Reshaping a nanobody against a bacterial UPF0235 protein

The target was the bacterial UPF0235 protein EDD80_10818: MIQPHAEGVILFLHIQPGASTTEVAGLYGDSLKIRVHAPPVDGKANKALLDFLTKLFDVPRSRVQLLKGETGRKKSVLIRGISLPAAKAVLPEK

The starting nanobody, numbered sequentially along its chain: EVQLVESGGGLVQPGGSLRLSCAASDYTADILRMGWYRQAPGKGREFVAAISRDDTTYYADSVKGRFTISRDNSKNTVYLQMNSLRAEDTAVYYCAALRIFRGFKRYWGQGTQVTVSS

The predicted pose of the binder on its target:
């Protein structure tokens, strides 16, 4: 679900668009499941996801970068400037 | 809505101790984490410590072994015992509560100043 990175952490996500609210929905295999309040149009769902992650991790938007999964439900995101313990403190446990 | 009230900040000499408290009004079972962040002048807010509903604890590496987070039996109040304080611990300390299921919500206290100075 989360790995250390030289600049911060990488999240592995499973995205469910079209939800009534944007929220963490638990775990899905080795991924963090996130429901996203956006239409299932890739650009809009990706923006909503990254905006949500800035608030979840309390980091500036410039530190949140989609790495993989631009057009799919399985995504990876780099959060720069956060330590692994700090990131784990806001995530559900297995 | 949850409101967080911090207390226990102050001025202390290096090597000294302080205990911070954070009482949550209107606490709900939806709160996944409570914890502490800090912000020194000219720096971003950084994570210090957190405790989950099941009492799992998380610490920044810079405070591990010196700071201890704990909670009362009602789970409405969290404490941060800060020992072996250093000048670099000088900051405003913010209590935070986090709900992430059934709608994200993060609650912040107003902050309490901790100053470590000879």
């Amino acid at each position: 679900m989360i790995q250390p990175h030289a600049e911060g952490v990488i999240l592995f996500l499973h995205i469910q668009p079209g939800a009534s609210t944007t929220e963490v929905a638990g775990l899905y295999g080795d991924s963090l499941k996130i429901r996203v309040h956006a239409p299932p149009v890739d650009g809009k769902a990706n923006k909503a996801l990254l905006d949500f992650l800035t608030k979840l991790f309390d980091v500036p938007r410039s530190r949140v970068q989609l790495l993989k999964g631009e057009t799919g439900r399985k995504k990876s995101v780099l959060i720069r400037g956060i330590s692994l313990p700090a990131a784990k403190a806001v995530l559900p446990e297995k | 809505e949850v409101q967080l009230v911090e207390s226990g900040g102050g001025l202390v000499q290096p090597g000294g101790s302080l205990r911070l408290s954070c009482a949550a009004s209107d606490y709900t079972a939806d709160i996944l984490r409570m914890g502490w962040y800090r912000q020194a002048p000219g720096k971003g807010r950084e994570f210090v410590a957190a405790i989950s509903r099941d009492d799992t604890t998380y610490y920044a590496d810079s405070v591990k072994g010196r700071f201890t987070i704990s909670r009362d039996n009602s789970k409405n109040t969290v404490y941060l015992q800060m020992n072996s304080l250093r000048a670099e611990d000088t900051a405003v300390y913010y209590c935070a509560a986090l709900r992430i299921f059934r709608g994200f919500k993060r609650y912040w206290g107003q902050g309490t100043q901790v100053t470590v100075s000879s």

Every structure here is a model, and every gain or loss is a computed estimate rather than a measurement.

The first candidate, Y58G+G103M, was predicted to be very harmful. In the binder's CDR2, Y58 had rested against the target's K88 and A89 and hydrogen-bonded to E93, while the backbone of G103 in CDR3 had bonded to the target's E23. Glycine removed the ring, methionine added bulk, and the binder could no longer be placed reliably. The starting design remained the current lead.

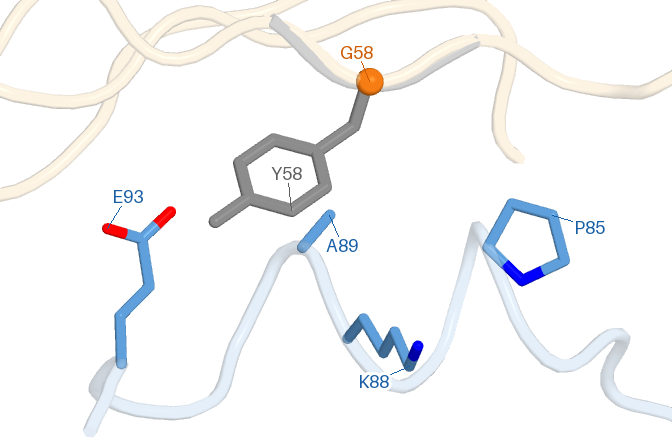
Y58G laid onto the earlier pose near target P85, K88, A89 and E93, with the old side chain gray, the new one orange and target residues blue. Throughout, dashed lines are the polar contacts of just the one model drawn; the discussion ignores those that don't recur across predictions.

R33Y+S52G had a strongly negative predicted effect, leaving no trustworthy binding arrangement. R33 in CDR1 had lain against the target's A89 and hydrogen-bonded to the backbone of A89 and L91, whereas S52 in CDR2 only grazed target E93. Arginine suits exposed backbone carbonyls, so its removal was the likelier culprit.

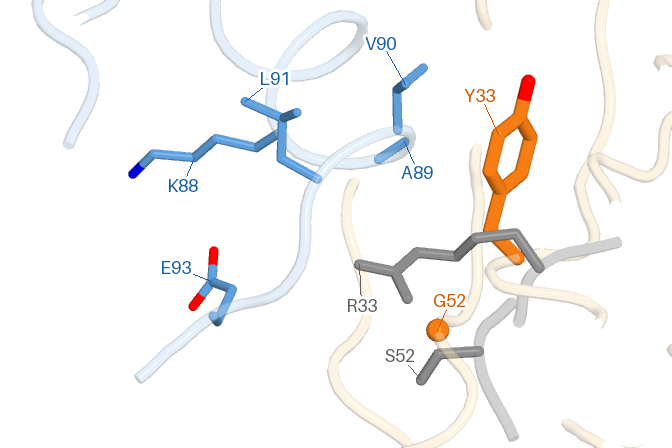
R33Y+S52G beside target K88 to L91 and E93.

D54S+R102G was predicted to be helpful and became the current lead. D54 in CDR2 had held a negative charge near the target's equally negative E93. Serine replaced that repulsion with a hydrogen bond, and binder T56 gained one to E93 as well. CDR3 position 102 only brushed target E23 before and after. Relief near E93 was a plausible explanation, though the changes were not tested apart.

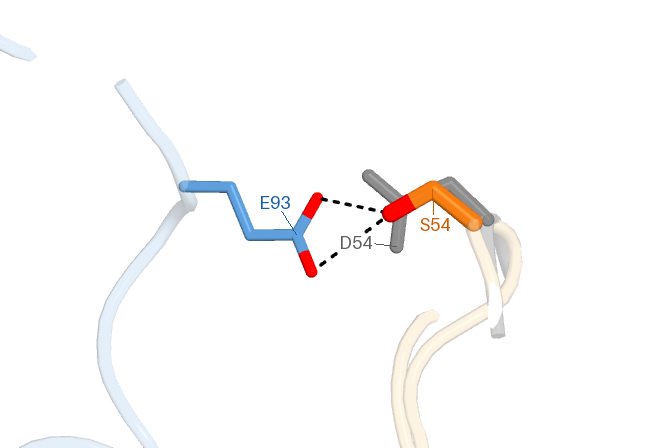
D54S next to target E93.

For G103P, the predicted effect was positive, and the proline was carried forward. It gave up the glycine's backbone hydrogen bond to target E23 and kept only a faint touch there, but binder I100 gained contact with target V90. Proline restricts backbone motion, so it may have held CDR3 in a shape worth more than the lost bond.

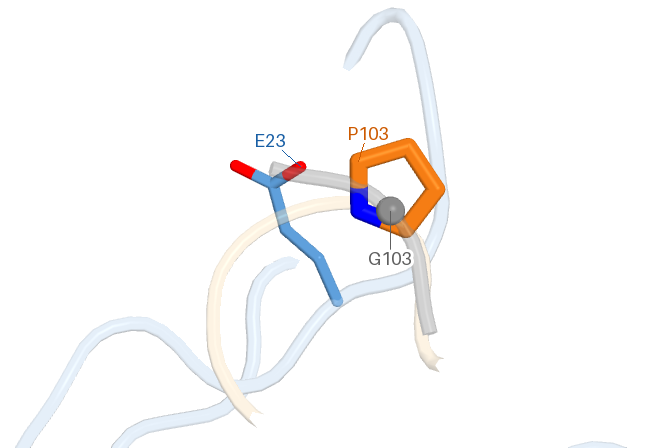
G103P next to target E23.

I100L was predicted to be harmful. In the current lead, this CDR3 isoleucine leaned on the target's V90; leucine met V24, L91 and P92 instead. Both side chains are hydrophobic and equal in size, so shape probably mattered. Isoleucine branches closer to the backbone, which may have suited the loop better.

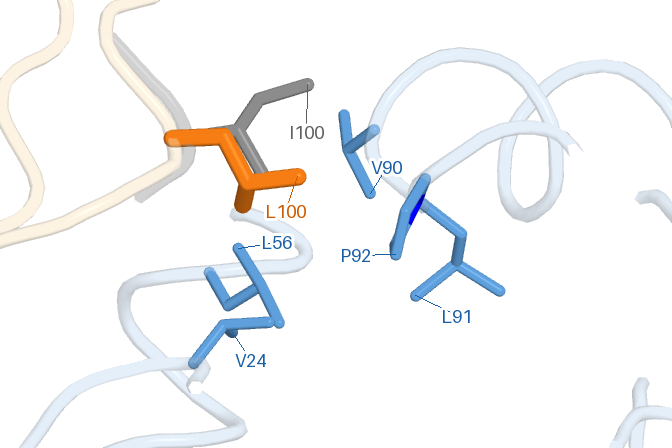
I100L among target V24, L56, V90, L91 and P92.

With Y58N+R106G, the predicted effect was sharply negative. Binder Y58 had covered the target's K88 and A89, and R106 in CDR3 had hydrogen-bonded to the backbone of target K55 and L56. Asparagine lacks the ring's broad face and glycine has no side chain to reach those carbonyls. With both supports removed, no dependable model of the complex emerged.

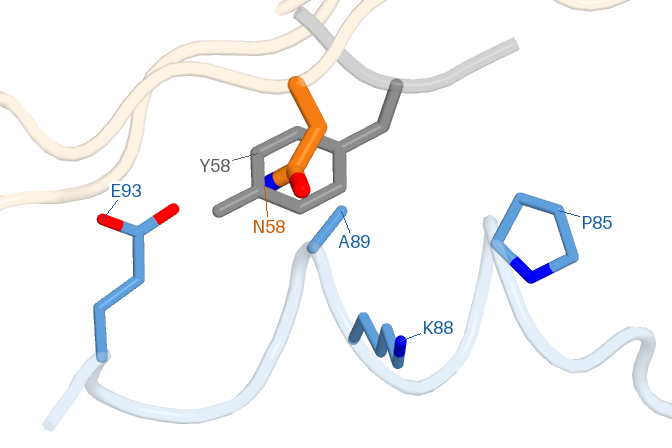
Y58N near target P85, K88, A89 and E93.

I100T+F101W came out as harmful in the prediction. The smaller, polar threonine lost the isoleucine's contact with target V90 and found no lasting partner. Next door, F101 had lain against the target's V24, A25 and P92; tryptophan touched V24, V90, L91 and P92 and made a backbone hydrogen bond with V24. Its wider reach apparently did not make up for the missing isoleucine.

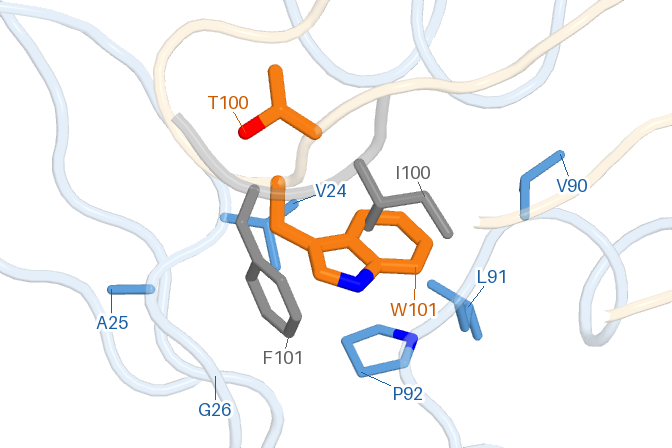
I100T+F101W among target V24 to G26 and V90 to P92.

The predicted effect of A50L+F101P was negative. In CDR2, leucine turned a glancing contact with target A89 into a firmer one, and binder R33 gained a hydrogen bond to the backbone of target K88. Proline at 101, however, only skimmed V24, where phenylalanine had covered V24, A25 and P92. That lost cover probably outweighed the gains.

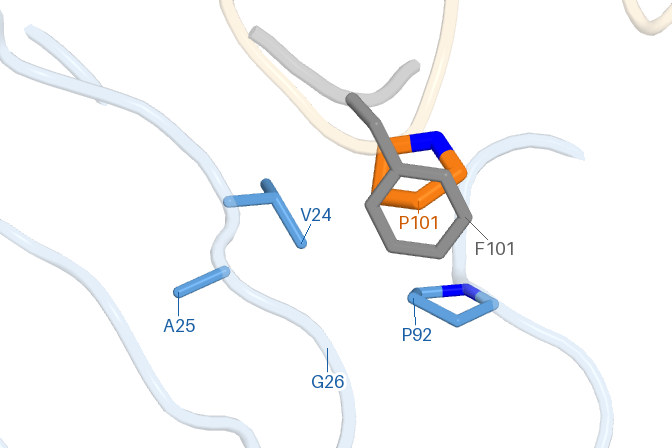
F101P near target V24, A25, G26 and P92.

S52R+T56K was predicted to be highly harmful. Binder S52 had hydrogen-bonded to target E93, with T56 by then only lightly touching it. Both new side chains formed salt bridges to E93, and the arginine also bonded to the backbone of target K88 and L91. Yet binder I100 lost V90, and F101 lost V24 and P92. The long charged residues may have shifted the binder at the expense of its hydrophobic fit.

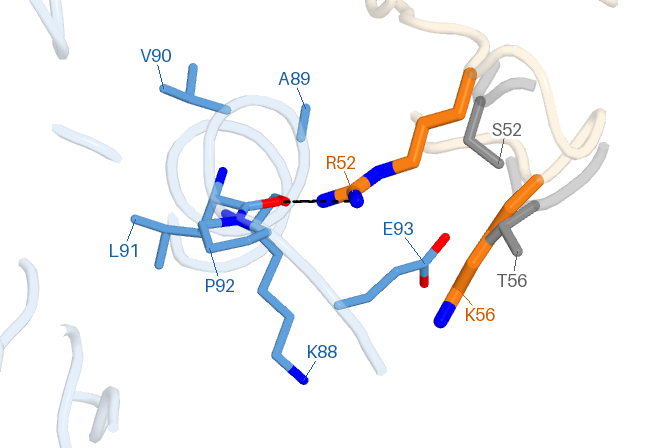
S52R+T56K beside target K88 to E93.

F101I+P103W also carried a large negative predicted effect. Isoleucine kept no steady hold where the phenylalanine had met target V24, A25 and P92. Tryptophan merely grazed the target's T22 and E23, little more than proline had done, and binder I100 lost V90. Giving up both the ring and the rigid proline probably unsettled CDR3.

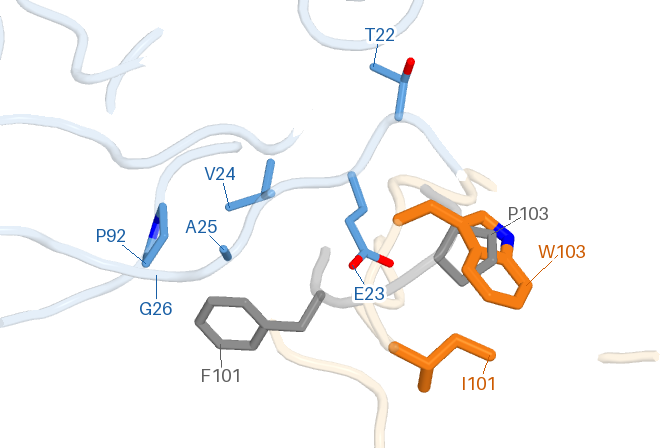
F101I+P103W along target T22 to G26 and P92.

F104L was predicted to be harmful. This CDR3 residue sat against F52, K55 and L56 on a target helix, and leucine reached the same partners as phenylalanine. The visible loss was elsewhere, as binder I100 let go of target V90. Position 104 therefore seemed to influence how the rest of the loop sat.

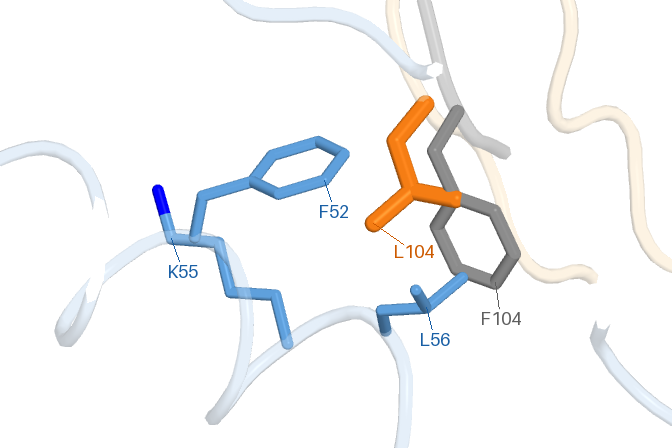
F104L against target F52, K55 and L56.

For F101D+F104D, the predicted effect was severely negative, and the binder had no credible placement. Its phenylalanines had covered largely nonpolar target surfaces, V24, A25 and P92 for F101 and F52, K55 and L56 for F104. Aspartate is short, charged and costly to strip of water, so it probably suited these patches poorly.

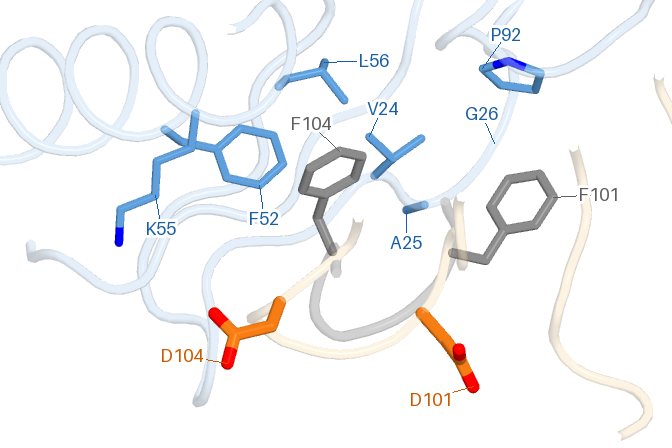
F101D+F104D laid onto the earlier pose, near target V24, A25, P92, F52, K55 and L56.

F101W+R106V was predicted to be very harmful, with the binding arrangement left uncertain. Tryptophan replaced the ring lying on target V24, A25 and P92, and valine could not reproduce the arginine's hydrogen bonds to the backbone of target K55 and L56. The same tryptophan had been accommodated alongside I100T, which cast more suspicion on the loss of R106.

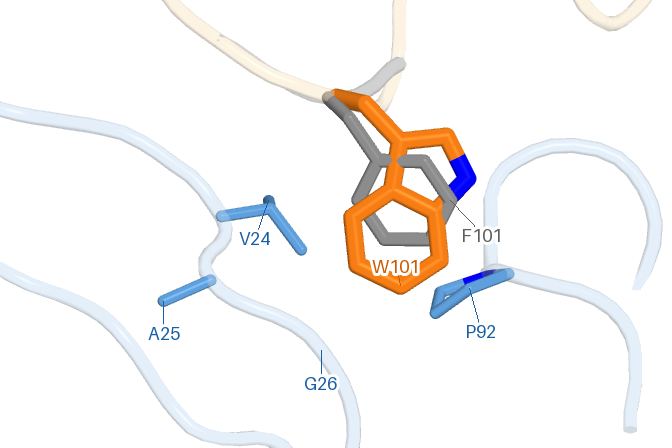
F101W near target V24, A25, G26 and P92.

L98H+F104V had a strongly positive predicted effect and became the current lead. In CDR3, histidine kept the leucine's contact with target V90, and valine kept the phenylalanine's contacts with F52, K55 and L56. The differences lay between them: binder I100 gained target P92, G102 formed a backbone hydrogen bond with V24, and P103 settled against E23, while F101 left V24. The loop appeared to have reseated along the target's strand. Neither change could be credited alone, and F104L had shown that simply shrinking position 104 was not enough.

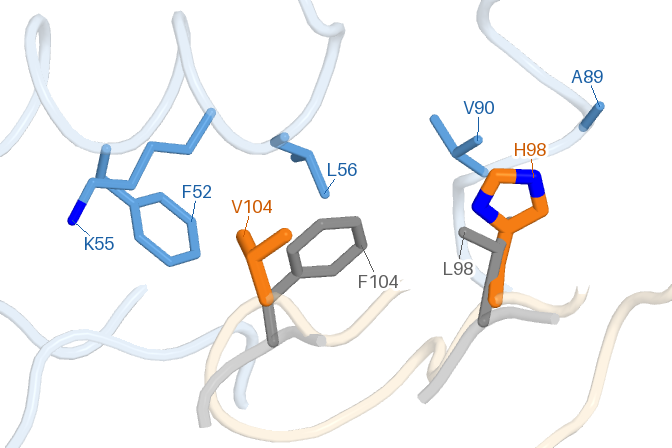
L98H+F104V near target F52, K55, L56, A89 and V90.

The prediction for R33S+I100L was harmful. Serine kept a hydrogen bond to the backbone of target A89 but lost the arginine's bond to L91 and its packing against A89. Leucine met V90, L91 and P92 just as isoleucine did, and binder Y58 gained target P85. Serine's short reach may have cost something, though I100L had already been unfavorable by itself.

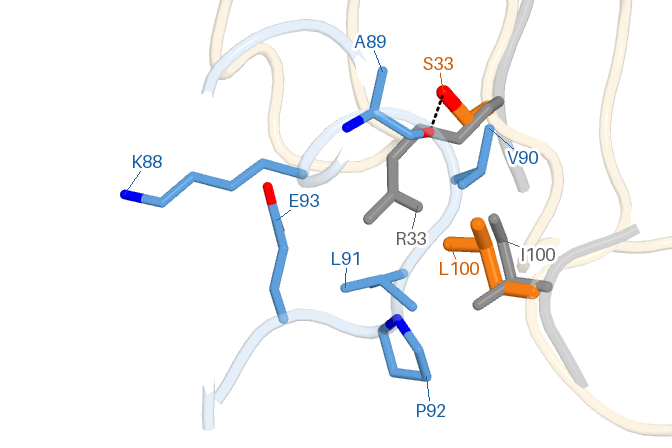
R33S+I100L beside target K88 to E93.

Y58L+G102Y was predicted to be markedly harmful. Leucine preserved the contacts with target K88 and A89, but tyrosine at 102 touched target T21 and lost the glycine's backbone bond with V24. Binder F101, P103 and V104 slipped from G26, E23 and K55 respectively, even as R106 gained a salt bridge to target D58. A bulky side chain at 102 may have pried the loop off the strand.

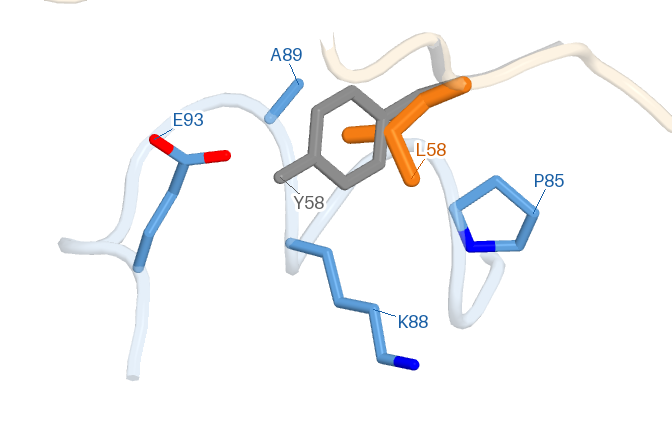
Y58L near target P85, K88, A89 and E93.

The predicted effect of I100F+R106K was heavily negative. Phenylalanine touched the same target residues as isoleucine, V90, L91 and P92. Lysine retained the backbone hydrogen bond to target L56 but not to K55, while binder P103 lost E23 and V104 lost K55. The larger ring may have displaced the loop, or lysine may have been a poor substitute for arginine's forked tip.

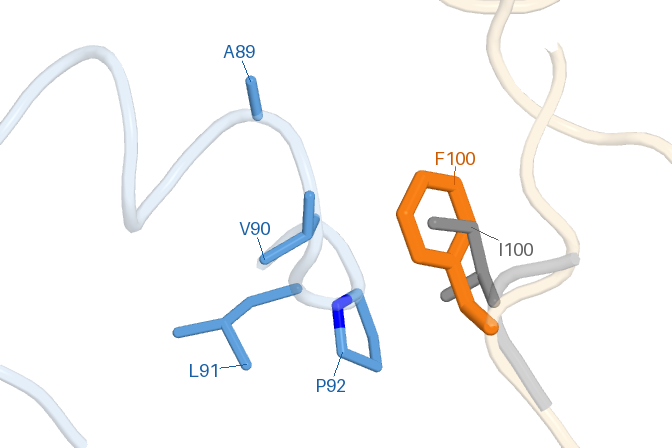
I100F against target A89, V90, L91 and P92.

R33K+Y58R was predicted to be very harmful, and no convincing complex formed in the model. Binder R33 had bonded to the backbone of target A89 and L91, and Y58 had lain over K88 and A89. Lysine kept the charge but offered less reach for hydrogen bonding, while arginine at 58 put a positive charge near the target's K88. Either could have been responsible.

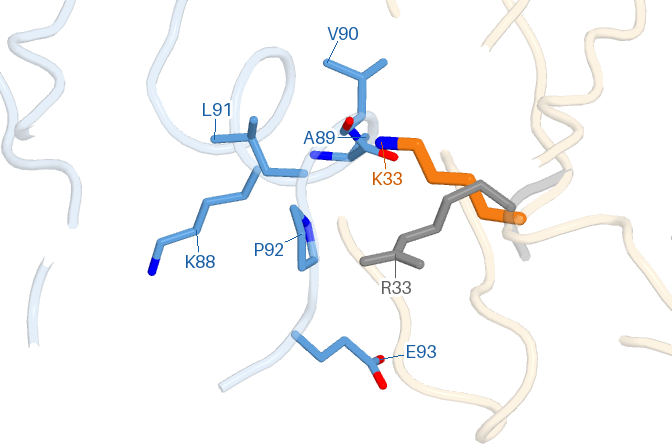
R33K+Y58R laid onto the earlier pose beside target K88 to E93.

The best design overall carried D54S+L98H+R102G+G103P+F104V. It was predicted to be far better than the start, with a confidently modelled interface.

Its sequence: EVQLVESGGGLVQPGGSLRLSCAASDYTADILRMGWYRQAPGKGREFVAAISRSDTTYYADSVKGRFTISRDNSKNTVYLQMNSLRAEDTAVYYCAAHRIFGPVKRYWGQGTQVTVSS

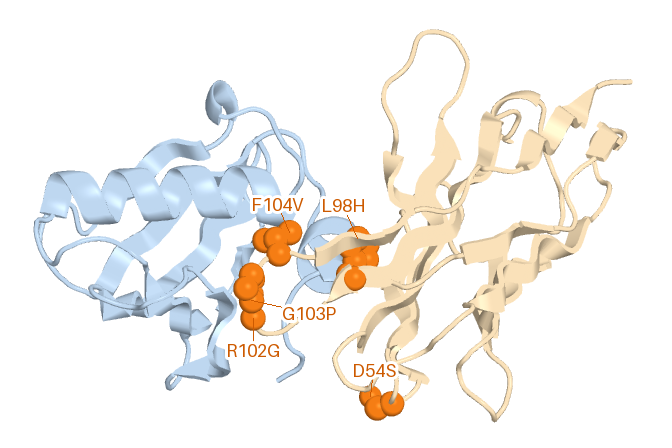
The whole final complex, with the target pale blue, the binder pale orange and side chains that differ from the start as orange spheres.

Against this target, the predictions favor a closely fitted CDR3. That means isoleucine at 100 on the target's V90, L91 and P92, phenylalanine at 101 on G26 and P92, glycine at 102 bonding to the V24 backbone, and proline at 103 against E23. They also favor histidine at 98, on V90, together with valine at 104, on F52, K55 and L56.

Around that loop, the models favor arginines at 33 and 106 to reach the target's backbone at A89 and L91 and at K55 and L56. Framework F47 and CDR2 Y58 supply aromatic cover for the helix from P85 to A89, and small hydroxyl side chains at binder positions 52, 54 and 56 suit E93. Every candidate that replaced R33, Y58, F101 or R106 fared worse, although each carried another change too.

The predictions argue against a negative charge beside E93, charged residues on the nonpolar patches, and added bulk at 100, 102 or 103. Above all, they disfavor gaining salt bridges at the cost of CDR3's seating on the target.